# Edits to a minibinder against an Actinomycetota Post-SET domain-containing protein

The target is a Post-SET domain-containing protein from Actinomycetota.

Target sequence: MNAELVRIATTEAIFRNVNERIAESAQRFDADEAEFVCECGDRSCTHRLETPLDDYERVRAKPTRFLLAPGHEDGAIEKVVEQRGRFQVVEKFERTVVATVRSLNPRKPKPA

Starting binder sequence: MSKEFEERLEKFEGELKEIFEEFKEEFKKKKYGESPIELANKYIDKIDEIMEKLYKEAKSSGNPKEAFQIMIQAIKYEALILIKLL

In silico complex, binder last:
């Protein structure tokens, strides 16, 4: 049971890392938007989400928020907090998932 | 916008797809004794090589948009390779 939730959360964190690389590449190409991948836990998901970089950065400011295709949320682990037609933002609330995605967050503020 | 650049992009896109399909076939065989991680790294390295060539050509050509879409696809392939290890 917890292992399945860790697997799902790890998959979502891997797609978050994909989107971090997409955002970095968009900046290298001086673009102000990109087609991000859906960060749902379904490894077969092929949705691309056209998202302005400013909106993407706002999602990444909170380690428990994820960028999903509309309708791809799992109500058992996350709640939709924004809907933008072509994409939505969810917030994880299930405690195993929250712990997992926080521990895998590539953005590490490091206070001394 | 140049015809030469578009042909190069199609070649890169084809190479990326072929690398990923080859990875999937080798991963299925399950005779990879010691290390599925080594198999994944082998194919990730191949994709990384193509992405660097693609970035260099896109930067010198002045037409980065299509190349950027192919780089996004490459990044996705690398993630799917890693997910197979889960």
């Amino acid at each position: 049971m917890n292992a399945e939730l860790v697997r799902i959360a790890t998959t979502e964190a891997i797609f978050r890392n994909v989107n971090e690389r997409i955002a970095e590449s968009a900046q290298r190409f001086d673009a102000d938007e990109a087609e991000f991948v859906c960060e749902c836990g379904d490894r077969s998901c092929t949705h691309r989400l056209e998202t302005p970089l400013d909106d993407y950065e706002r999602v990444r400011a909170k380690p428990t928020r994820f960028l999903l295709a509309p309708g791809h949320e799992d109500g058992a682990i996350e709640k939709v907090v924004e809907q933008r037609g072509r994409f939505q933002v969810v917030e994880k609330f299930e405690r195993t998932v929250v712990a997992t995605v926080r521990s895998l967050n590539p953005r590490k503020p490091k206070p001394a | 916008m140049s015809k030469e650049f578009e042909e190069r992009l199609e070649k890169f896109e084809g190479e990326l797809k072929e690398i990923f399909e080859e990875f999937k076939e080798e991963f299925k065989k399950k005779k990879y004794g010691e290390s599925p991680i080594e198999l994944a790294n082998k194919y990730i390295d191949k994709i990384d090589e193509i992405m660097e060539k693609l970035y260099k050509e896109a930067k010198s050509s002045g037409n980065p948009k299509e190349a950027f879409q192919i780089m996004i696809q490459a990044i996705k392939y690398e993630a799917l390779i890693l997910i197979k290890l889960l």

All structures and effects on binding are computed rather than measured, and may be mistaken.

## Step 1: p.Leu82Val

The edit p.Leu82Val, in binder helix 3, is predicted to be beneficial. Leu82 has no steady contact with the target, whereas Val82 grazes target Ile14. The shorter, branched side chain may fit better beside this hydrophobic residue, though so light a contact explains little. The variant becomes the current lead.

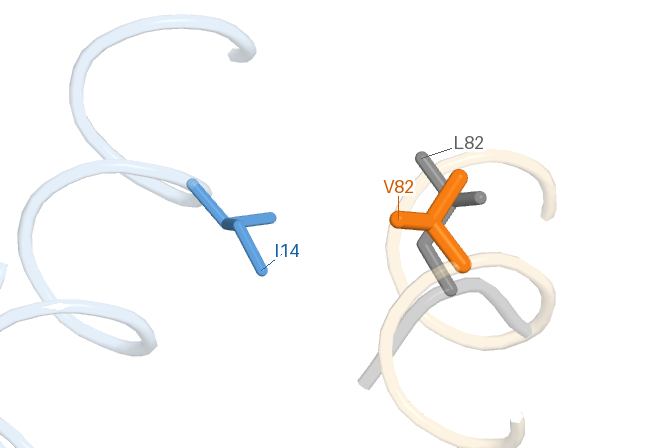
The edit p.Leu82Val beside target Ile14, with the old side chain gray, the new one orange and the target residue blue. Dashes in these pictures mark polar contacts in a single prediction; some don't hold up in repeat predictions, and the text doesn't count them.

## Step 2: p.Phe68Met and p.Ala79Val

Together, p.Phe68Met and p.Ala79Val in helix 3 are expected to reduce affinity sharply. In the current lead, Phe68 lies against target Ser25, Ala26, Phe29 and Ala34, and Ala79 just reaches target Ile14 and Val18. The variant cannot be placed reliably on the target and is dropped. Valine may crowd position 79, but the two effects cannot be separated.

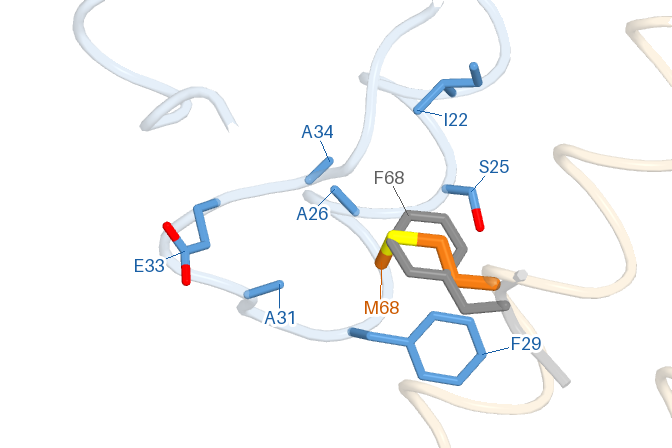
The edit p.Phe68Met near target Ser25, Ala26, Phe29 and Ala34.

## Step 3: p.Ile44Gln and p.Glu78Gln

With p.Ile44Gln in helix 2 and p.Glu78Gln in helix 3, the design is a far poorer predicted binder. Glu78 forms a salt bridge with target Arg21, while Ile44 has no stable target contact. No dependable complex emerges after the edits, possibly because a polar residue at position 44 disturbs the binder's own packing. Neither edit is kept.

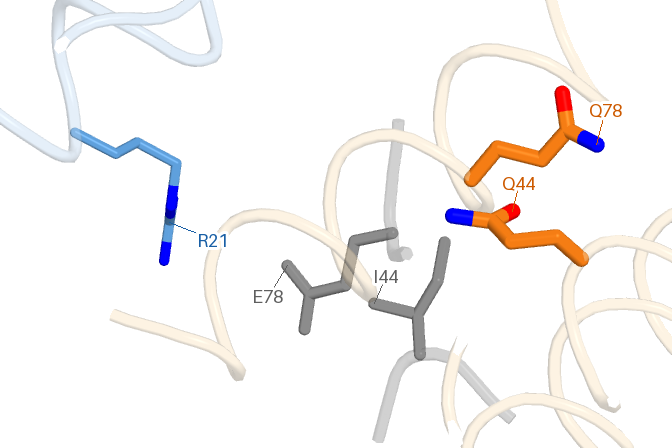
The edits p.Ile44Gln and p.Glu78Gln, shown with target Arg21.

## Step 4: p.Ala79Glu

The helix 3 edit p.Ala79Glu is predicted to be strongly deleterious. Ala79 lightly touches target Ile14 and Val18, and the variant has no well-defined binding mode. Glutamate probably brings too much bulk, along with a charge that is costly to bury against this hydrophobic patch. The current lead stands.

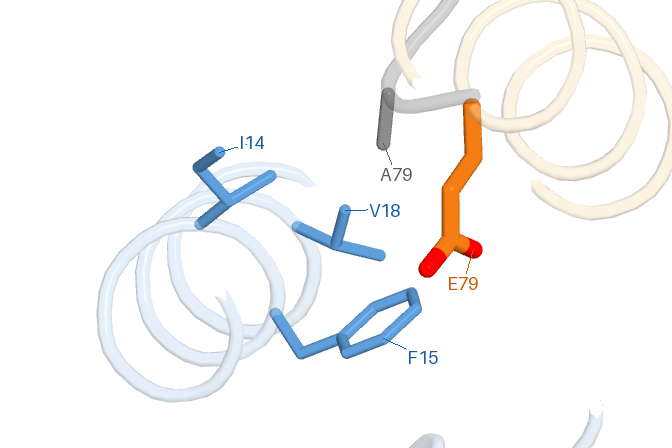
The edit p.Ala79Glu, overlaid on the earlier design's pose, with target Ile14, Phe15 and Val18.

## Step 5: p.Gln69Asn and p.Glu78Gln

A variant carrying p.Gln69Asn and p.Glu78Gln, both in helix 3, is predicted to bind worse. Gln69 brushes target Glu35 and Arg48, contacts the shorter Asn69 does not maintain. At position 78, the salt bridge to target Arg21 becomes a hydrogen bond. Either change could contribute, and the pair is set aside.

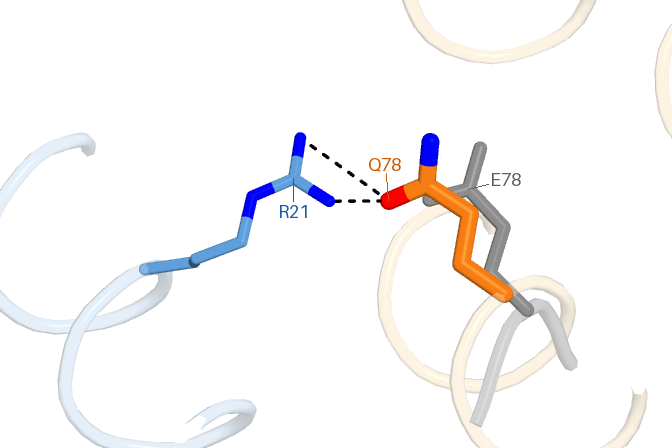
The edit p.Glu78Gln next to target Arg21.

## Step 6: p.Leu80Met and p.Ile83Val

Lower affinity is expected from p.Leu80Met with p.Ile83Val, late in helix 3. Met80 loses the faint contact of Leu80 with target Arg43. Ile83 rests against target Ile14, Phe15 and Arg43, but Val83 retains only Ile14, which suggests that valine is too small to fill this site. The current lead is unchanged.

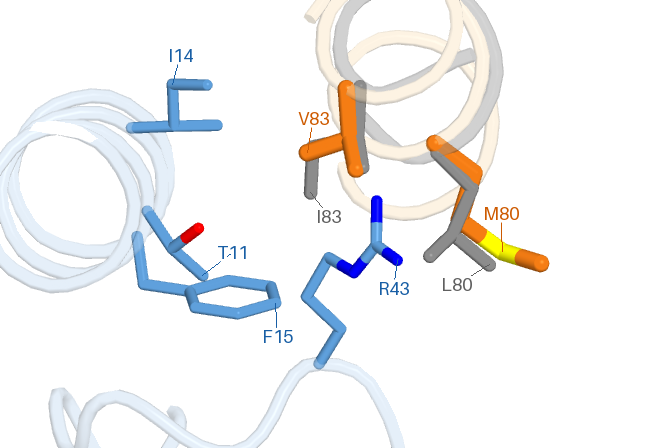
The edits p.Leu80Met and p.Ile83Val with target Thr11, Ile14, Phe15 and Arg43.

## Step 7: p.Glu18Ser

In helix 1, p.Glu18Ser is predicted to be neutral. Neither glutamate nor serine at this binder position makes a lasting contact with the target, consistent with the lack of effect. The edit is not carried forward.

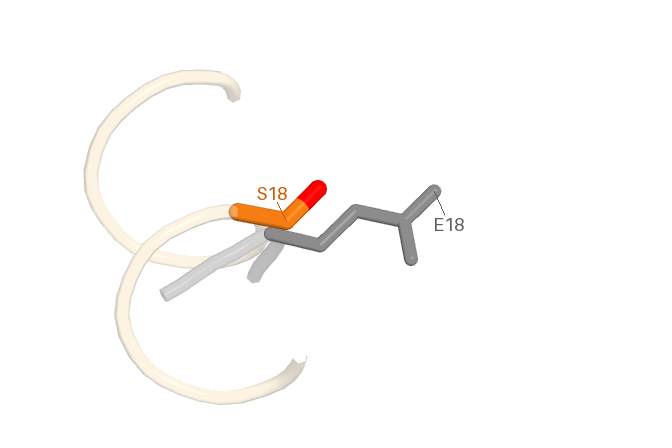
The edit p.Glu18Ser, with no target residue near enough to be drawn.

## Step 8: p.Ile72Leu

The edit p.Ile72Leu in helix 3 gives a much poorer predicted binder. Ile72 sits against target Ile22 and Glu35, whereas the leucine variant yields no reliable bound structure. The two side chains are equal in size and both hydrophobic, so the site may be sensitive to where the chain branches. Ile72 stays.

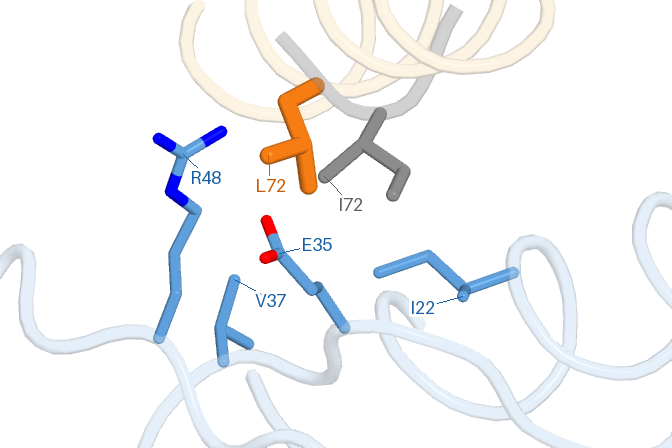
The edit p.Ile72Leu among target Ile22, Glu35, Val37 and Arg48.

## Step 9: p.Phe68Leu and p.Lys76Ile

Combining p.Phe68Leu and p.Lys76Ile in helix 3 is expected to enhance affinity. Leu68 keeps the contacts with target Ser25, Ala26 and Phe29, giving up only Ala34. Lys76 touches target Phe15 and hydrogen-bonds to the backbone of target Cys45; Ile76 instead lies against Val37 and Arg48 on the target's strands. Nonpolar packing there may outweigh the lost hydrogen bond, although neither edit is tested alone. Both enter the current lead.

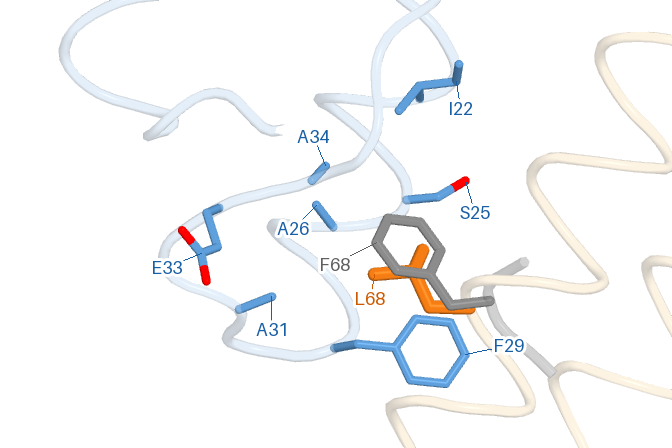
The edit p.Phe68Leu near target Ser25, Ala26, Phe29 and Ala34.

## Step 10: p.Met51Asp

The helix 2 edit p.Met51Asp is predicted to be deleterious. Met51 grazes target Arg21, but Asp51 makes no steady contact despite its complementary charge, perhaps because it is too short. Binder Ala67 also loses its packing against target Phe29. The edit is discarded.

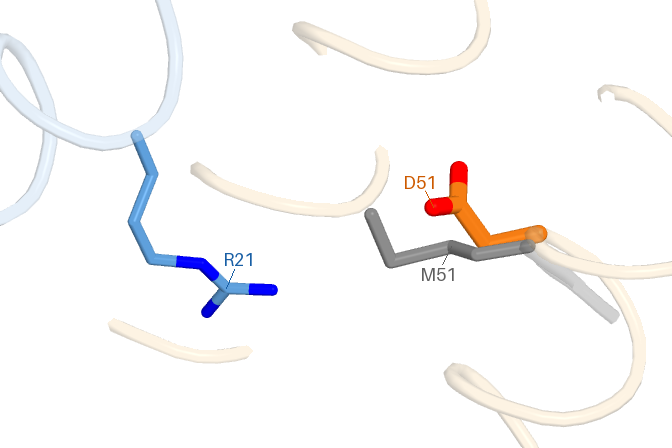
The edit p.Met51Asp beside target Arg21.

## Step 11: p.Leu68Lys

With p.Leu68Lys in helix 3, the design is predicted to bind far worse. Leu68 covers target Ser25, Ala26 and Phe29, and the lysine variant has no trustworthy placement. This largely nonpolar patch accommodates phenylalanine and leucine but probably disfavors a buried charge. The current lead keeps Leu68.

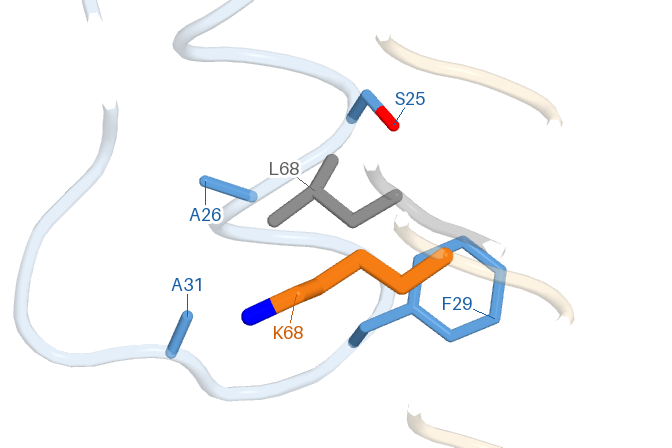
The edit p.Leu68Lys with target Ser25, Ala26, Phe29 and Ala31.

## Step 12: p.Met51Tyr and p.Glu78Gln

Pairing p.Met51Tyr in helix 2 with p.Glu78Gln in helix 3 produces a better predicted binder. Where Met51 only brushes target Arg21, Tyr51 hydrogen-bonds to target Ser25, and Gln78 holds Arg21 by a hydrogen bond in place of the salt bridge. Elsewhere, binder Glu52 gains a salt bridge with target Arg28, and binder Gln69 a hydrogen bond to target Arg48. Packing is lost between binder Ala67 and target Phe29, and between binder Ile76 and target Arg48.

Since p.Glu78Gln also appears in two poorer variants, the tyrosine is a plausible source of the gain, but no variant isolates it. Both edits join the current lead.

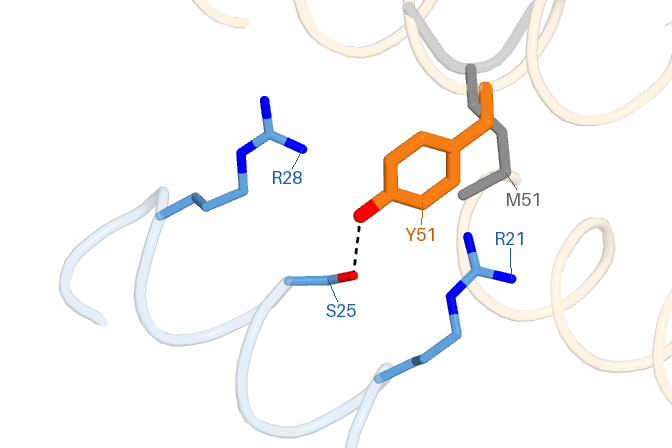
The edit p.Met51Tyr with target Arg21, Ser25 and Arg28.

## Step 13: p.Ala79Gly

The edit p.Ala79Gly in helix 3 is predicted to be beneficial. Like alanine, Gly79 only skims target Ile14 and Val18, but binder Ile76 regains its packing against target Arg48. Glycine usually costs helix stability, yet here removing the methyl group may let the helix settle closer to the target. That reading fits the poor results of the variants with valine or glutamate at this position. The current lead takes Gly79.

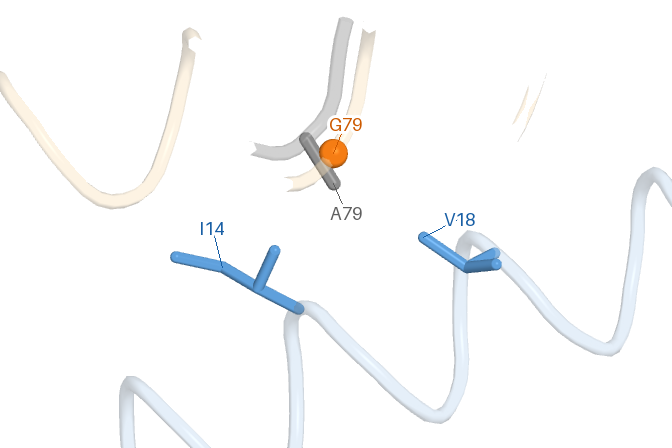
The edit p.Ala79Gly opposite target Ile14 and Val18.

## Step 14: p.Pro64Leu and p.Leu86Asn

The edits p.Pro64Leu in helix 3 and p.Leu86Asn at the C-terminus are expected to reduce affinity. Leu64 contacts target Phe29, as proline does. Leu86 rests on target Thr10, Thr11 and Ile14; Asn86 still packs against Thr10 and Ile14, and hydrogen-bonds to Thr11 and the backbone of target Arg7.

Binder Glu13 gains a salt bridge with target Arg48, and binder Ala67 and Met71 gain packing against target Phe29 and Ser25, respectively. Helix 2, however, loses the Asp48 salt bridge to target Arg21, the Tyr51 hydrogen bond to target Ser25 and the Tyr55 packing against target Arg28. These losses may outweigh the gains, and neither edit is retained.

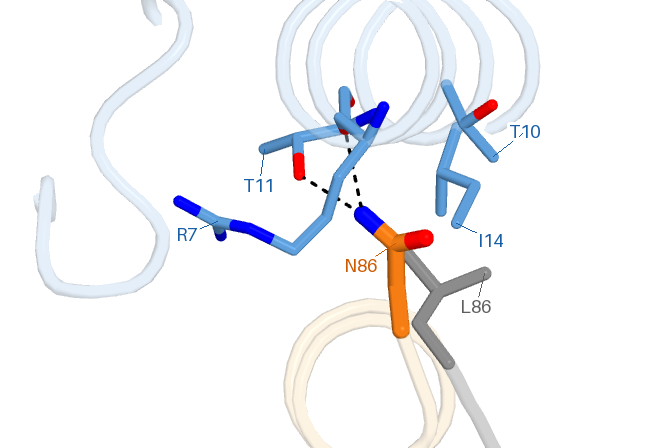
The edit p.Leu86Asn with target Arg7, Thr10, Thr11 and Ile14.

## Step 15: p.Gln69Asn and p.Ile83Phe

Predicted binding is about the same after p.Gln69Asn and p.Ile83Phe in helix 3. Asn69 again loses the light contacts with target Glu35 and Arg48. Phe83 reproduces the packing of Ile83 against target Thr11, Ile14, Phe15 and Arg43, along with its backbone hydrogen bond to Arg43. The site appears to tolerate a larger hydrophobic residue, though opposing effects could be cancelling. The current lead stays as it is.

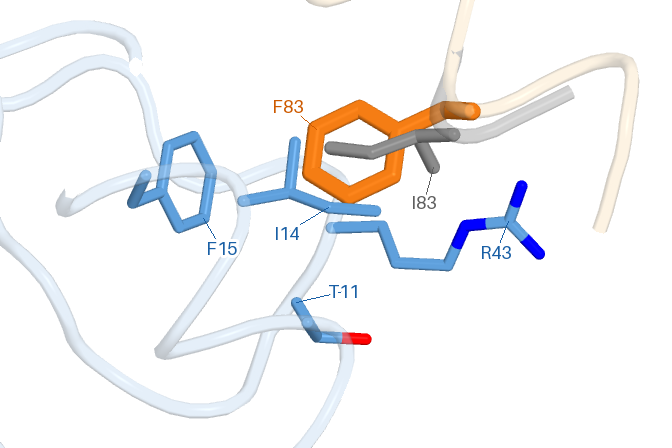
The edit p.Ile83Phe among target Thr11, Ile14, Phe15 and Arg43.

## Step 16: p.Ile72Tyr and p.Gln78Trp

Introducing p.Ile72Tyr and p.Gln78Trp in helix 3 is predicted to be highly deleterious. Tyr72 keeps the contact with target Ile22 and adds target Ala34, while Trp78 loses the hydrogen bond to target Arg21 and finds no steady partner. Binder Ile37, Ile76 and Leu80 gain contacts with target Leu104, Ile22 and Phe15, respectively, but binder Ala58, Pro64 and Met71 all leave target Phe29. The added bulk may shift the binder off that aromatic ring. Both edits are dropped.

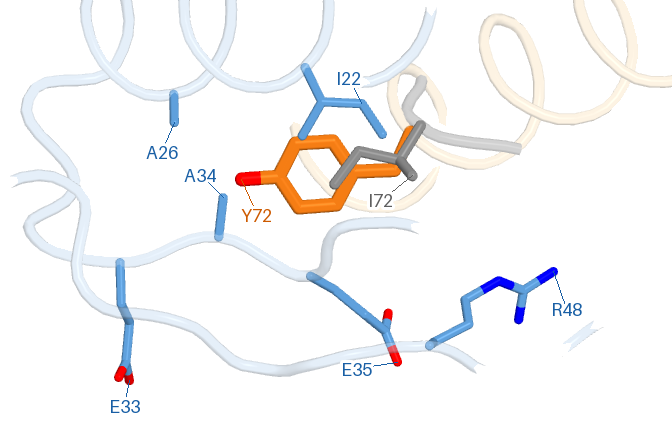
The edit p.Ile72Tyr near target Ile22, Ala34, Glu35 and Arg48.

## Final design

The best design is the lead from step 13, which carries p.Met51Tyr, p.Phe68Leu, p.Lys76Ile, p.Glu78Gln, p.Ala79Gly and p.Leu82Val. It is predicted to bind far better than the starting design, and its interface is modelled with confidence.

Final binder sequence: MSKEFEERLEKFEGELKEIFEEFKEEFKKKKYGESPIELANKYIDKIDEIYEKLYKEAKSSGNPKEALQIMIQAIIYQGLIVIKLL

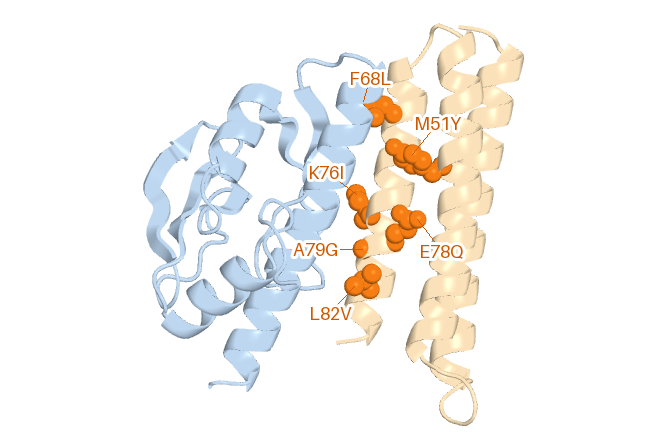
The final complex, with the target pale blue, the binder pale orange and the side chains that differ from the start as orange spheres.

## What the target wants from a binder

The predictions favor a mostly hydrophobic face along binder helix 3. At one end, binder Leu68, Pro64 and Met71 join Tyr55 and Ala58 of helix 2 around target Phe29. In the middle, isoleucines at binder positions 72, 75 and 76 cover target Val18, Ile22, Val37 and Arg48, and glycine is the favored residue of those tried at position 79. At the other end, binder Val82, Ile83 and Leu86 gather around target Ile14, with phenylalanine apparently tolerated at 83.

Polar contacts flank this face. Target Arg21 pairs with binder Asp48 and Gln78, target Arg28 forms a salt bridge with binder Glu52, and binder Tyr51 hydrogen-bonds to target Ser25 and Arg28.

Single edits indicate that the predictions disfavor lysine at binder position 68, glutamate at 79, aspartate at 51 and even leucine at 72. Paired edits suggest, less firmly, avoiding valine at 79 or 83, a polar residue at 44, and large aromatic side chains at 72 and 78.